# Antibody Fv design against a DUF4258 domain-containing protein

The target is a DUF4258 domain-containing protein from Pseudomonadota.

Target sequence: MQASKHAQIRCQQRGIAPFVIDLLLRFGARVPVGKSTEKIFFDKRSRKHVMSYTGGRIKATDEGLNVYAIVNGSKVITTGHRLKKINRH

Starting Fv, numbered sequentially along each chain: VH: EVKLVESGGGLVKPGGSLKLSCAASGFTLGQYLMSWVRQTADKRLEWVASITSTETEDYSGSVKGRFTISRDIARNILYLQMSSLRSEDTAMYYCARENLYNDEENYWGQGTLVTVSA VL: DVVVTQTPLSLPVSLGDQASISCRSSQSFKYGSLGTFLEWYLQKPGQSPKLLIYKASNRASGVPDRFSGSGSGTDFTLKISRVEAEDLGVYYCFQFSLGSHTFGGGTKLEIK

All structures here are computed, and so is every verdict on whether a change strengthens, weakens or preserves binding; nothing is measured.

## Around target F19, G55 and R57

The first step, light-chain F37E, is predicted to be severely damaging. In the starting design, this CDR-L1 phenylalanine rests against target F19, R57 and I58, whereas the variant cannot be placed reliably on the target. Glutamate could in principle pair with arginine, but probably cannot replace a ring between two hydrophobic neighbours.

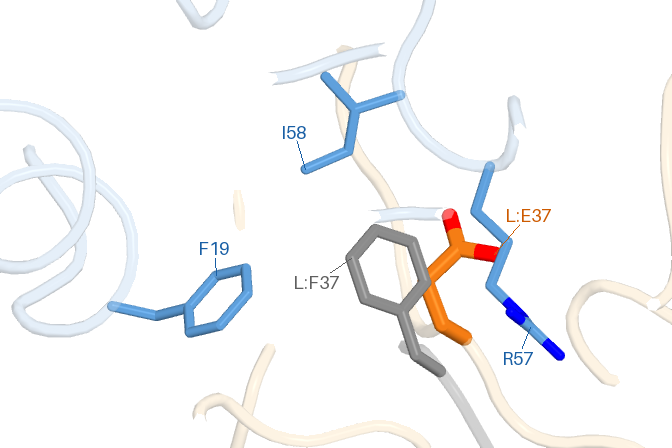
Light-chain F37E beside target F19, R57 and I58, with the old side chain in gray, the new one in orange and target residues in blue. These views use one predicted model apiece and draw its polar contacts as dashes; a bond that most other predictions lack is treated as absent in the text.

Light-chain Y31E+F94A is predicted to be harmful. Position 31 in CDR-L1 still meets target F19, but with an acid in place of an aromatic ring. In CDR-L3, alanine gives up the faint contact of F94 with target R57, and nearby light-chain F96 loses target Y53. Either missing ring could account for the cost.

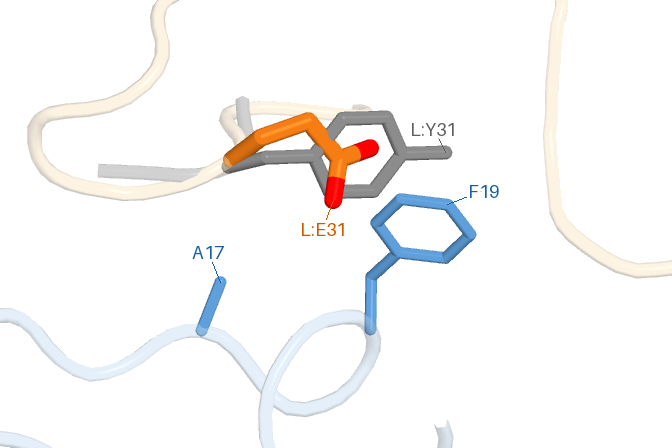
Light-chain Y31E with target A17 and F19.

Heavy-chain L33F, in CDR-H1, is predicted to be damaging. Leucine lies against target G55, and phenylalanine reaches target Y53 as well. Heavy-chain T54 also gains a hydrogen bond to target S52, and light-chain L34 reaches target L65. These added contacts do not explain the result.

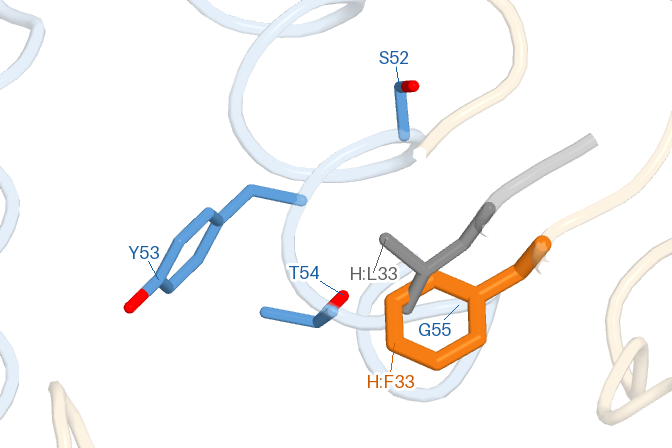
Heavy-chain L33F with target S52, Y53, T54 and G55.

For light-chain E39L, the prediction is very harmful. The CDR-L1 glutamate forms a salt bridge with target R57, and with leucine there the model finds no dependable binding arrangement. The arginine likely needs this countercharge as it sits among the antibody's hydrophobic side chains.

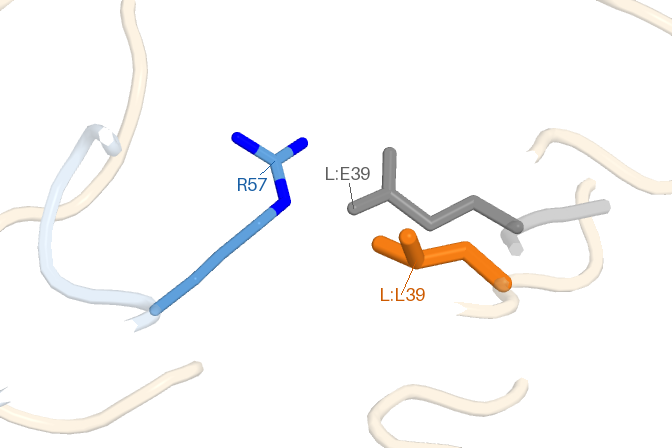
Light-chain E39L with target R57.

Heavy-chain E98D with light-chain F37K is predicted to be highly damaging, and the position of the Fv on the target becomes uncertain. The first substitution shortens a CDR-H3 acid that pairs with target R57. The second removes the ring from target F19 and I58 and brings a positive charge near that arginine. The result echoes F37E, though this step cannot separate the two changes.

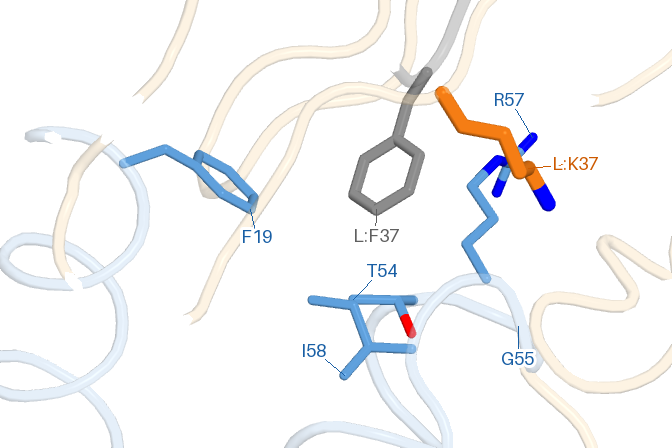
Light-chain F37K, laid onto the earlier design's pose, with target F19, T54, G55, R57 and I58.

Light-chain F96D is also predicted to be severely harmful. This CDR-L3 ring covers target Y53, T54 and R57, and no trustworthy complex emerges without it. A short, charged aspartate presumably cannot fill the same space. The starting design remains the running best.

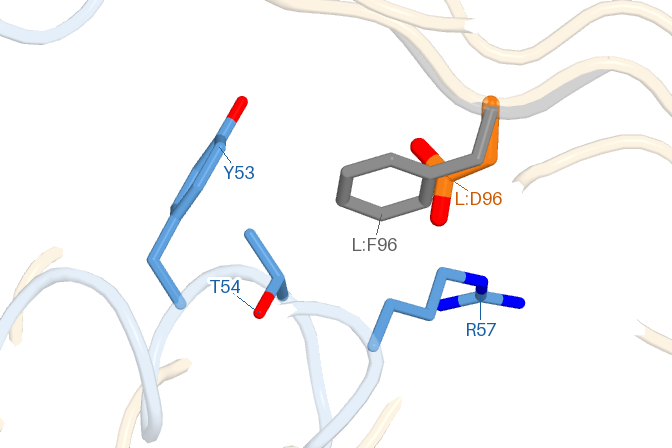
Light-chain F96D, laid onto the earlier design's pose, with target Y53, T54 and R57.

## CDR-H2, CDR-H3 and their light-chain neighbours

Heavy-chain D58R with light-chain S97V is predicted to be harmful. The CDR-H2 aspartate makes a salt bridge with target R26 and a hydrogen bond to target Y53. Arginine still leans on Y53, but loses both bonds and sets like charges side by side. In CDR-L3, valine drops the serine's marginal contacts with target F19 and Y53. Elsewhere, heavy-chain T54 leaves target H49 and light-chain L34 reaches target L65. Charge repulsion is the likeliest cause, though it is not tested alone.

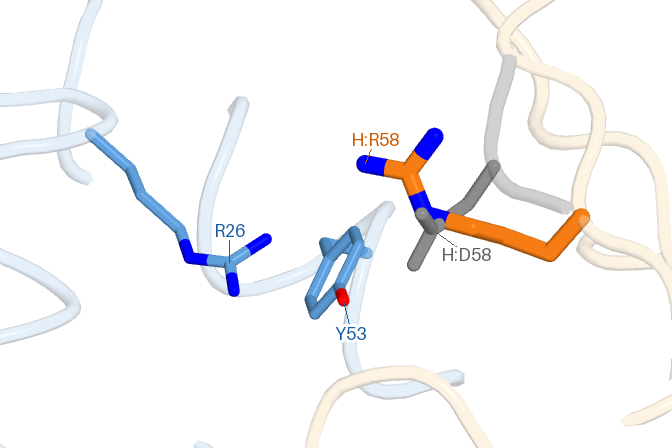
Heavy-chain D58R with target R26 and Y53.

Heavy-chain N99G with light-chain F94M is predicted to be tolerated, with no clear gain, so the running best stands. Before and after, these positions only graze target G55 and R57, respectively. Light-chain F96 again loses target Y53, which suggests that this loss alone does not explain the cost of Y31E+F94A.

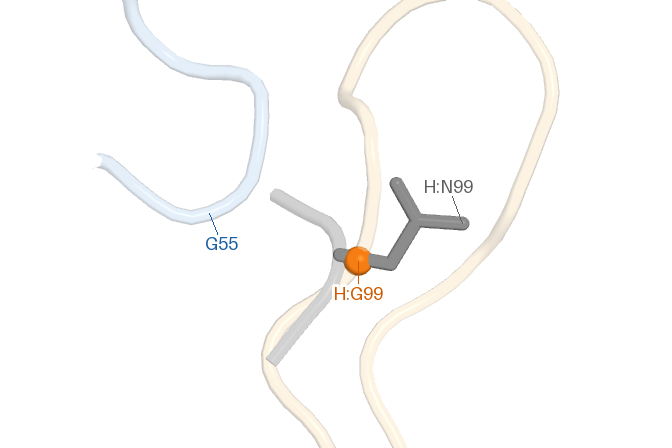
Heavy-chain N99G with target G55.

The pairing of heavy-chain N102W and light-chain K55M is predicted to be very damaging, leaving no well-defined complex. N102 in CDR-H3 has no lasting contact with the target, and K55 in CDR-L2 only brushes target R57. Such sparse contacts do not account for so large an effect.

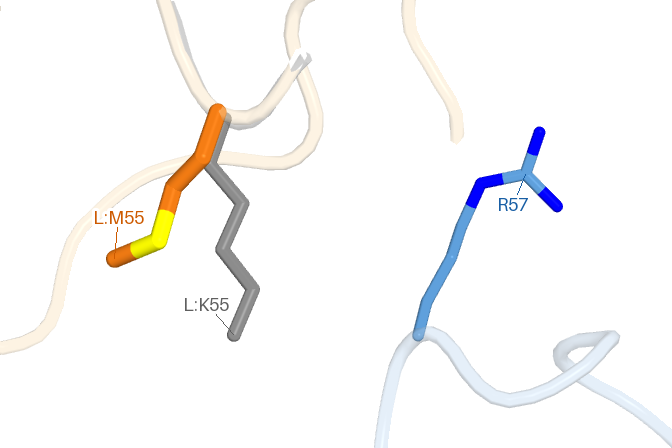
Light-chain K55M, laid onto the earlier design's pose, with target R57.

## The H49 helix and the R57 loop of the target

Heavy-chain T54F is predicted to be advantageous and becomes the running best. The CDR-H2 threonine meets only target H49, while phenylalanine spreads along the helix over R45, K48, H49 and S52. Heavy-chain T56 also gains a hydrogen bond to target H49. The ring probably benefits from lying against histidine and the aliphatic stems of arginine and lysine.

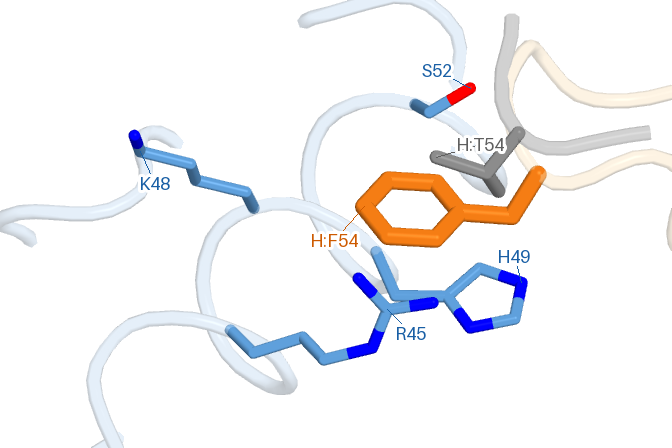
Heavy-chain T54F with target R45, K48, H49 and S52.

On that background, heavy-chain S53K+E98D is predicted to be harmless but no improvement, and is not kept. Lysine retains the backbone hydrogen bond to target S52 while losing the serine's other bond to it, and heavy-chain F54 slips off target R45. Aspartate preserves the salt bridge with target R57, which points to light-chain F37K as the likelier source of the earlier damage.

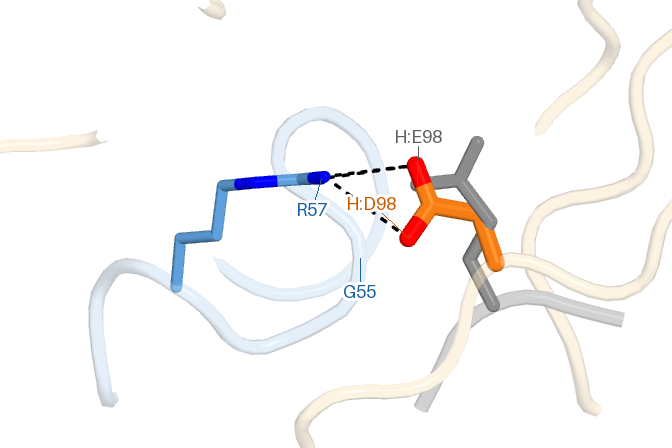
Heavy-chain E98D with target G55 and R57.

Heavy-chain T56L with light-chain L34W is predicted to be tolerated, leaving the running best unchanged. In CDR-H2, leucine trades a hydrogen bond to target H49 for nonpolar contact with F27, H49 and Y53. In CDR-L1, tryptophan keeps the contacts of L34 with target V20, I58, D62 and G64, reaches L65 and hydrogen-bonds to D62. However, heavy-chain F54 loses target S52 and heavy-chain D58 no longer rests on target Y53, so gains and losses may cancel.

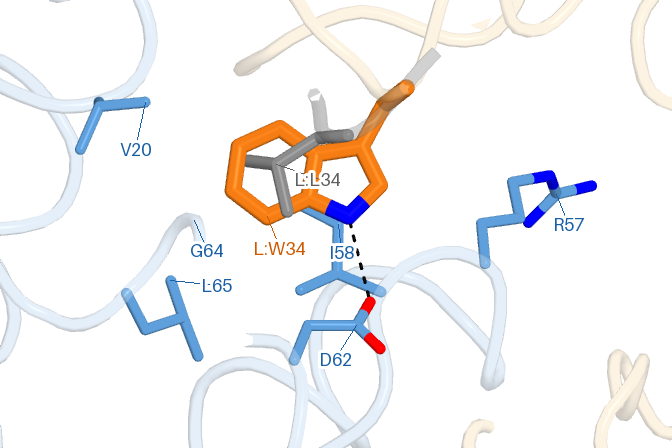
Light-chain L34W with target V20, R57, I58, D62, G64 and L65.

## The heavy- and light-chain loops along target F19 and G55–G64

Combining heavy-chain N99L with light-chain S33E is predicted to be highly harmful. Leucine loses the asparagine's slight touch on target G55, and the backbone hydrogen bond between heavy-chain L100 and that glycine disappears. In CDR-L1, serine only skims target G64, while glutamate also approaches target E63. A disturbed CDR-H3 backbone, repulsion between the acids, or both could be responsible.

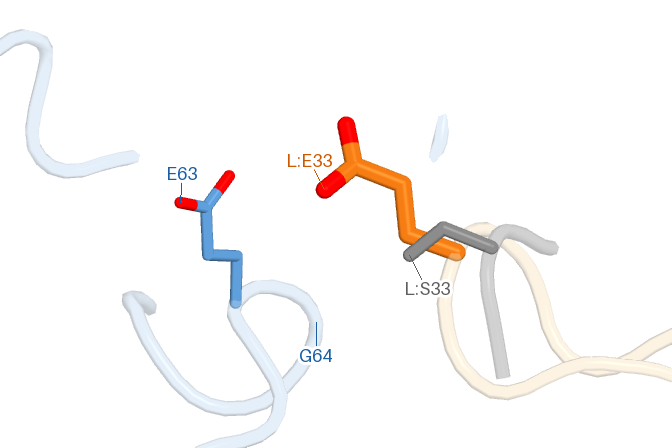
Light-chain S33E with target E63 and G64.

Heavy-chain E57Y with light-chain L34V is predicted to be severely damaging, and the model no longer settles on a binding mode. The CDR-H2 glutamate has only a glancing contact with target R26, though its charge may still count. Valine is shorter than leucine and branches nearer the backbone, so it may cover target V20, I58, D62 and G64 poorly. The effect cannot be assigned to either one.

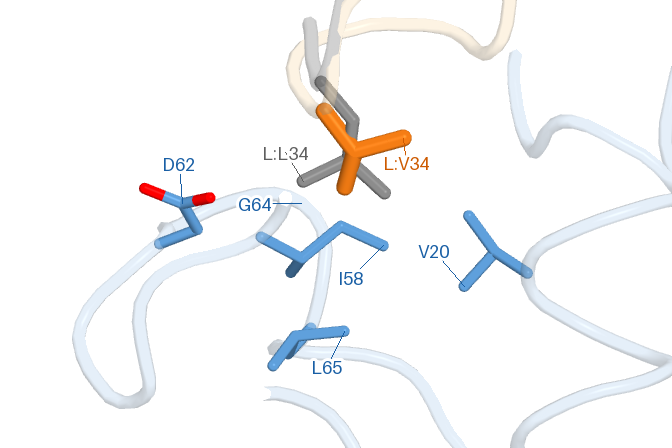
Light-chain L34V with target V20, I58, D62, G64 and L65.

Heavy-chain E98L+N99Y is predicted to be helpful, and both substitutions join T54F in the running best. Leucine gives up the salt bridge with target R57 and only brushes G55 and R57. Tyrosine turns a faint contact with target G55 into close packing on G55 and G56. Glycines leave their backbone exposed, which may suit a flat ring, and light-chain E39 still supplies a countercharge for the arginine. Neither substitution is tested alone, so the credit belongs to the pair.

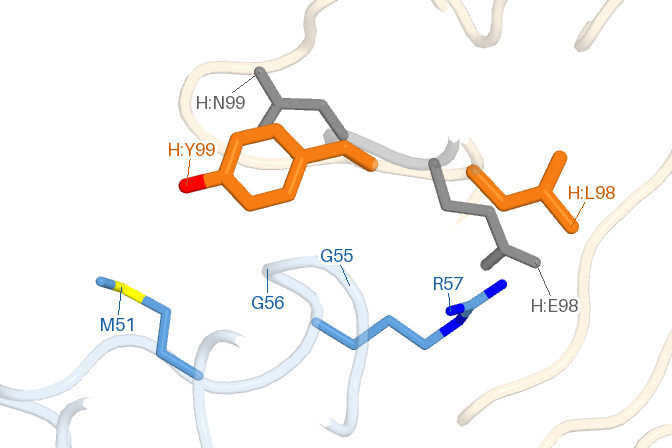
Heavy-chain E98L+N99Y with target M51, G55, G56 and R57.

Light-chain L34R is predicted to be very harmful. Leucine sits against target I58, D62 and G64, whereas the arginine variant has no reliable placement. Despite the nearby acid, this site seems to prefer a sizeable nonpolar side chain. That would also fit the tolerated tryptophan and the damaging step that included valine.

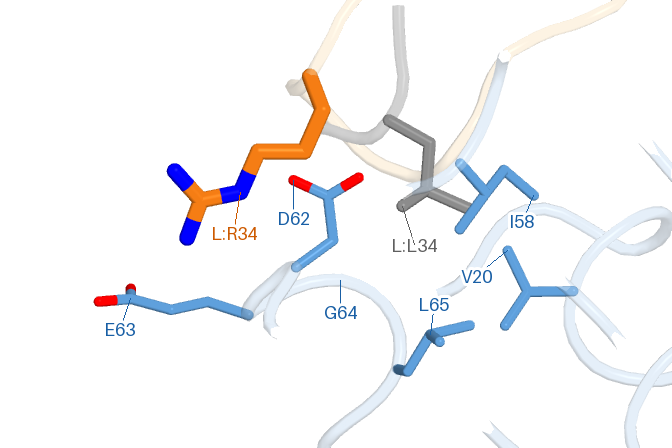
Light-chain L34R, laid onto the earlier design's pose, with target V20, I58, D62, E63, G64 and L65.

Heavy-chain Y101F with light-chain L98I is predicted to be damaging, although both substitutions are conservative. The CDR-H3 ring meets target M51 and K59 with or without its hydroxyl. In CDR-L3, isoleucine keeps the leucine's contacts with target F19, D22 and Y53 and adds L23. Nothing in these contacts explains the decline, and the pair is dropped.

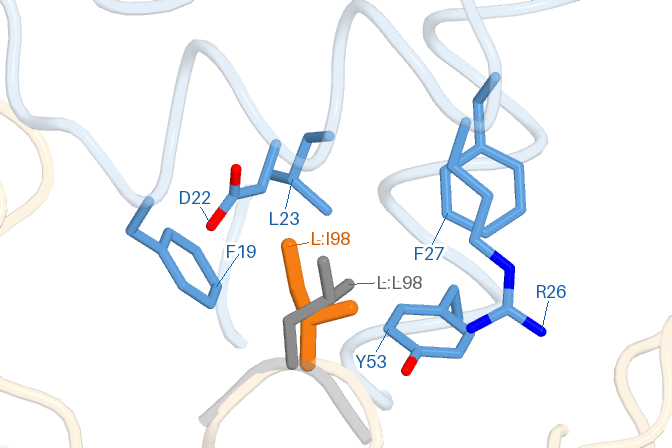
Light-chain L98I with target F19, D22, L23, R26, F27 and Y53.

## What the target wants from a binder

The best design overall carries heavy-chain T54F+E98L+N99Y and the original light chain. It is predicted to bind far better than the start, with moderate confidence in the modelled interface.

Final Fv: VH: EVKLVESGGGLVKPGGSLKLSCAASGFTLGQYLMSWVRQTADKRLEWVASITSFETEDYSGSVKGRFTISRDIARNILYLQMSSLRSEDTAMYYCARLYLYNDEENYWGQGTLVTVSA VL: DVVVTQTPLSLPVSLGDQASISCRSSQSFKYGSLGTFLEWYLQKPGQSPKLLIYKASNRASGVPDRFSGSGSGTDFTLKISRVEAEDLGVYYCFQFSLGSHTFGGGTKLEIK

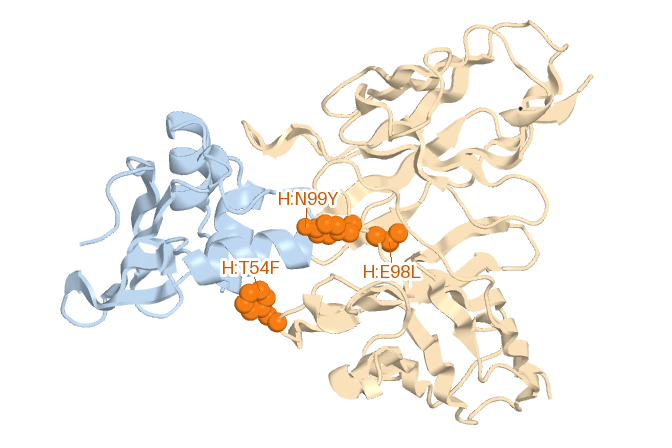
The final complex, with the target in pale blue, the Fv in pale orange and the side chains that differ from the start as orange spheres.

The predictions favor a light chain that surrounds target R57 with aromatic rings at positions 37 and 96 and an acid at 39. These rings also cover target F19, I58 and Y53. Light-chain position 34 appears to need a sizeable hydrophobic side chain beside target I58 and G64. On evidence from paired substitutions, light-chain Y31 and L98 are best left against target F19.

In the heavy chain, the predictions favor phenylalanine at 54 along the target's R45–S52 helix, and leucine at 98 together with tyrosine at 99 by target G55 and G56. They also support keeping leucine at 33 and, less directly, an acid at 58 facing target R26 and tyrosine at 101.

The changes to avoid are charged residues at light-chain 34, 37 or 96 and loss of the acid at light-chain 39. Like charges next to target R26 or E63 probably belong with them. Extra contacts alone do not ensure better predicted binding, and positions that hardly meet the target are not always safe to change.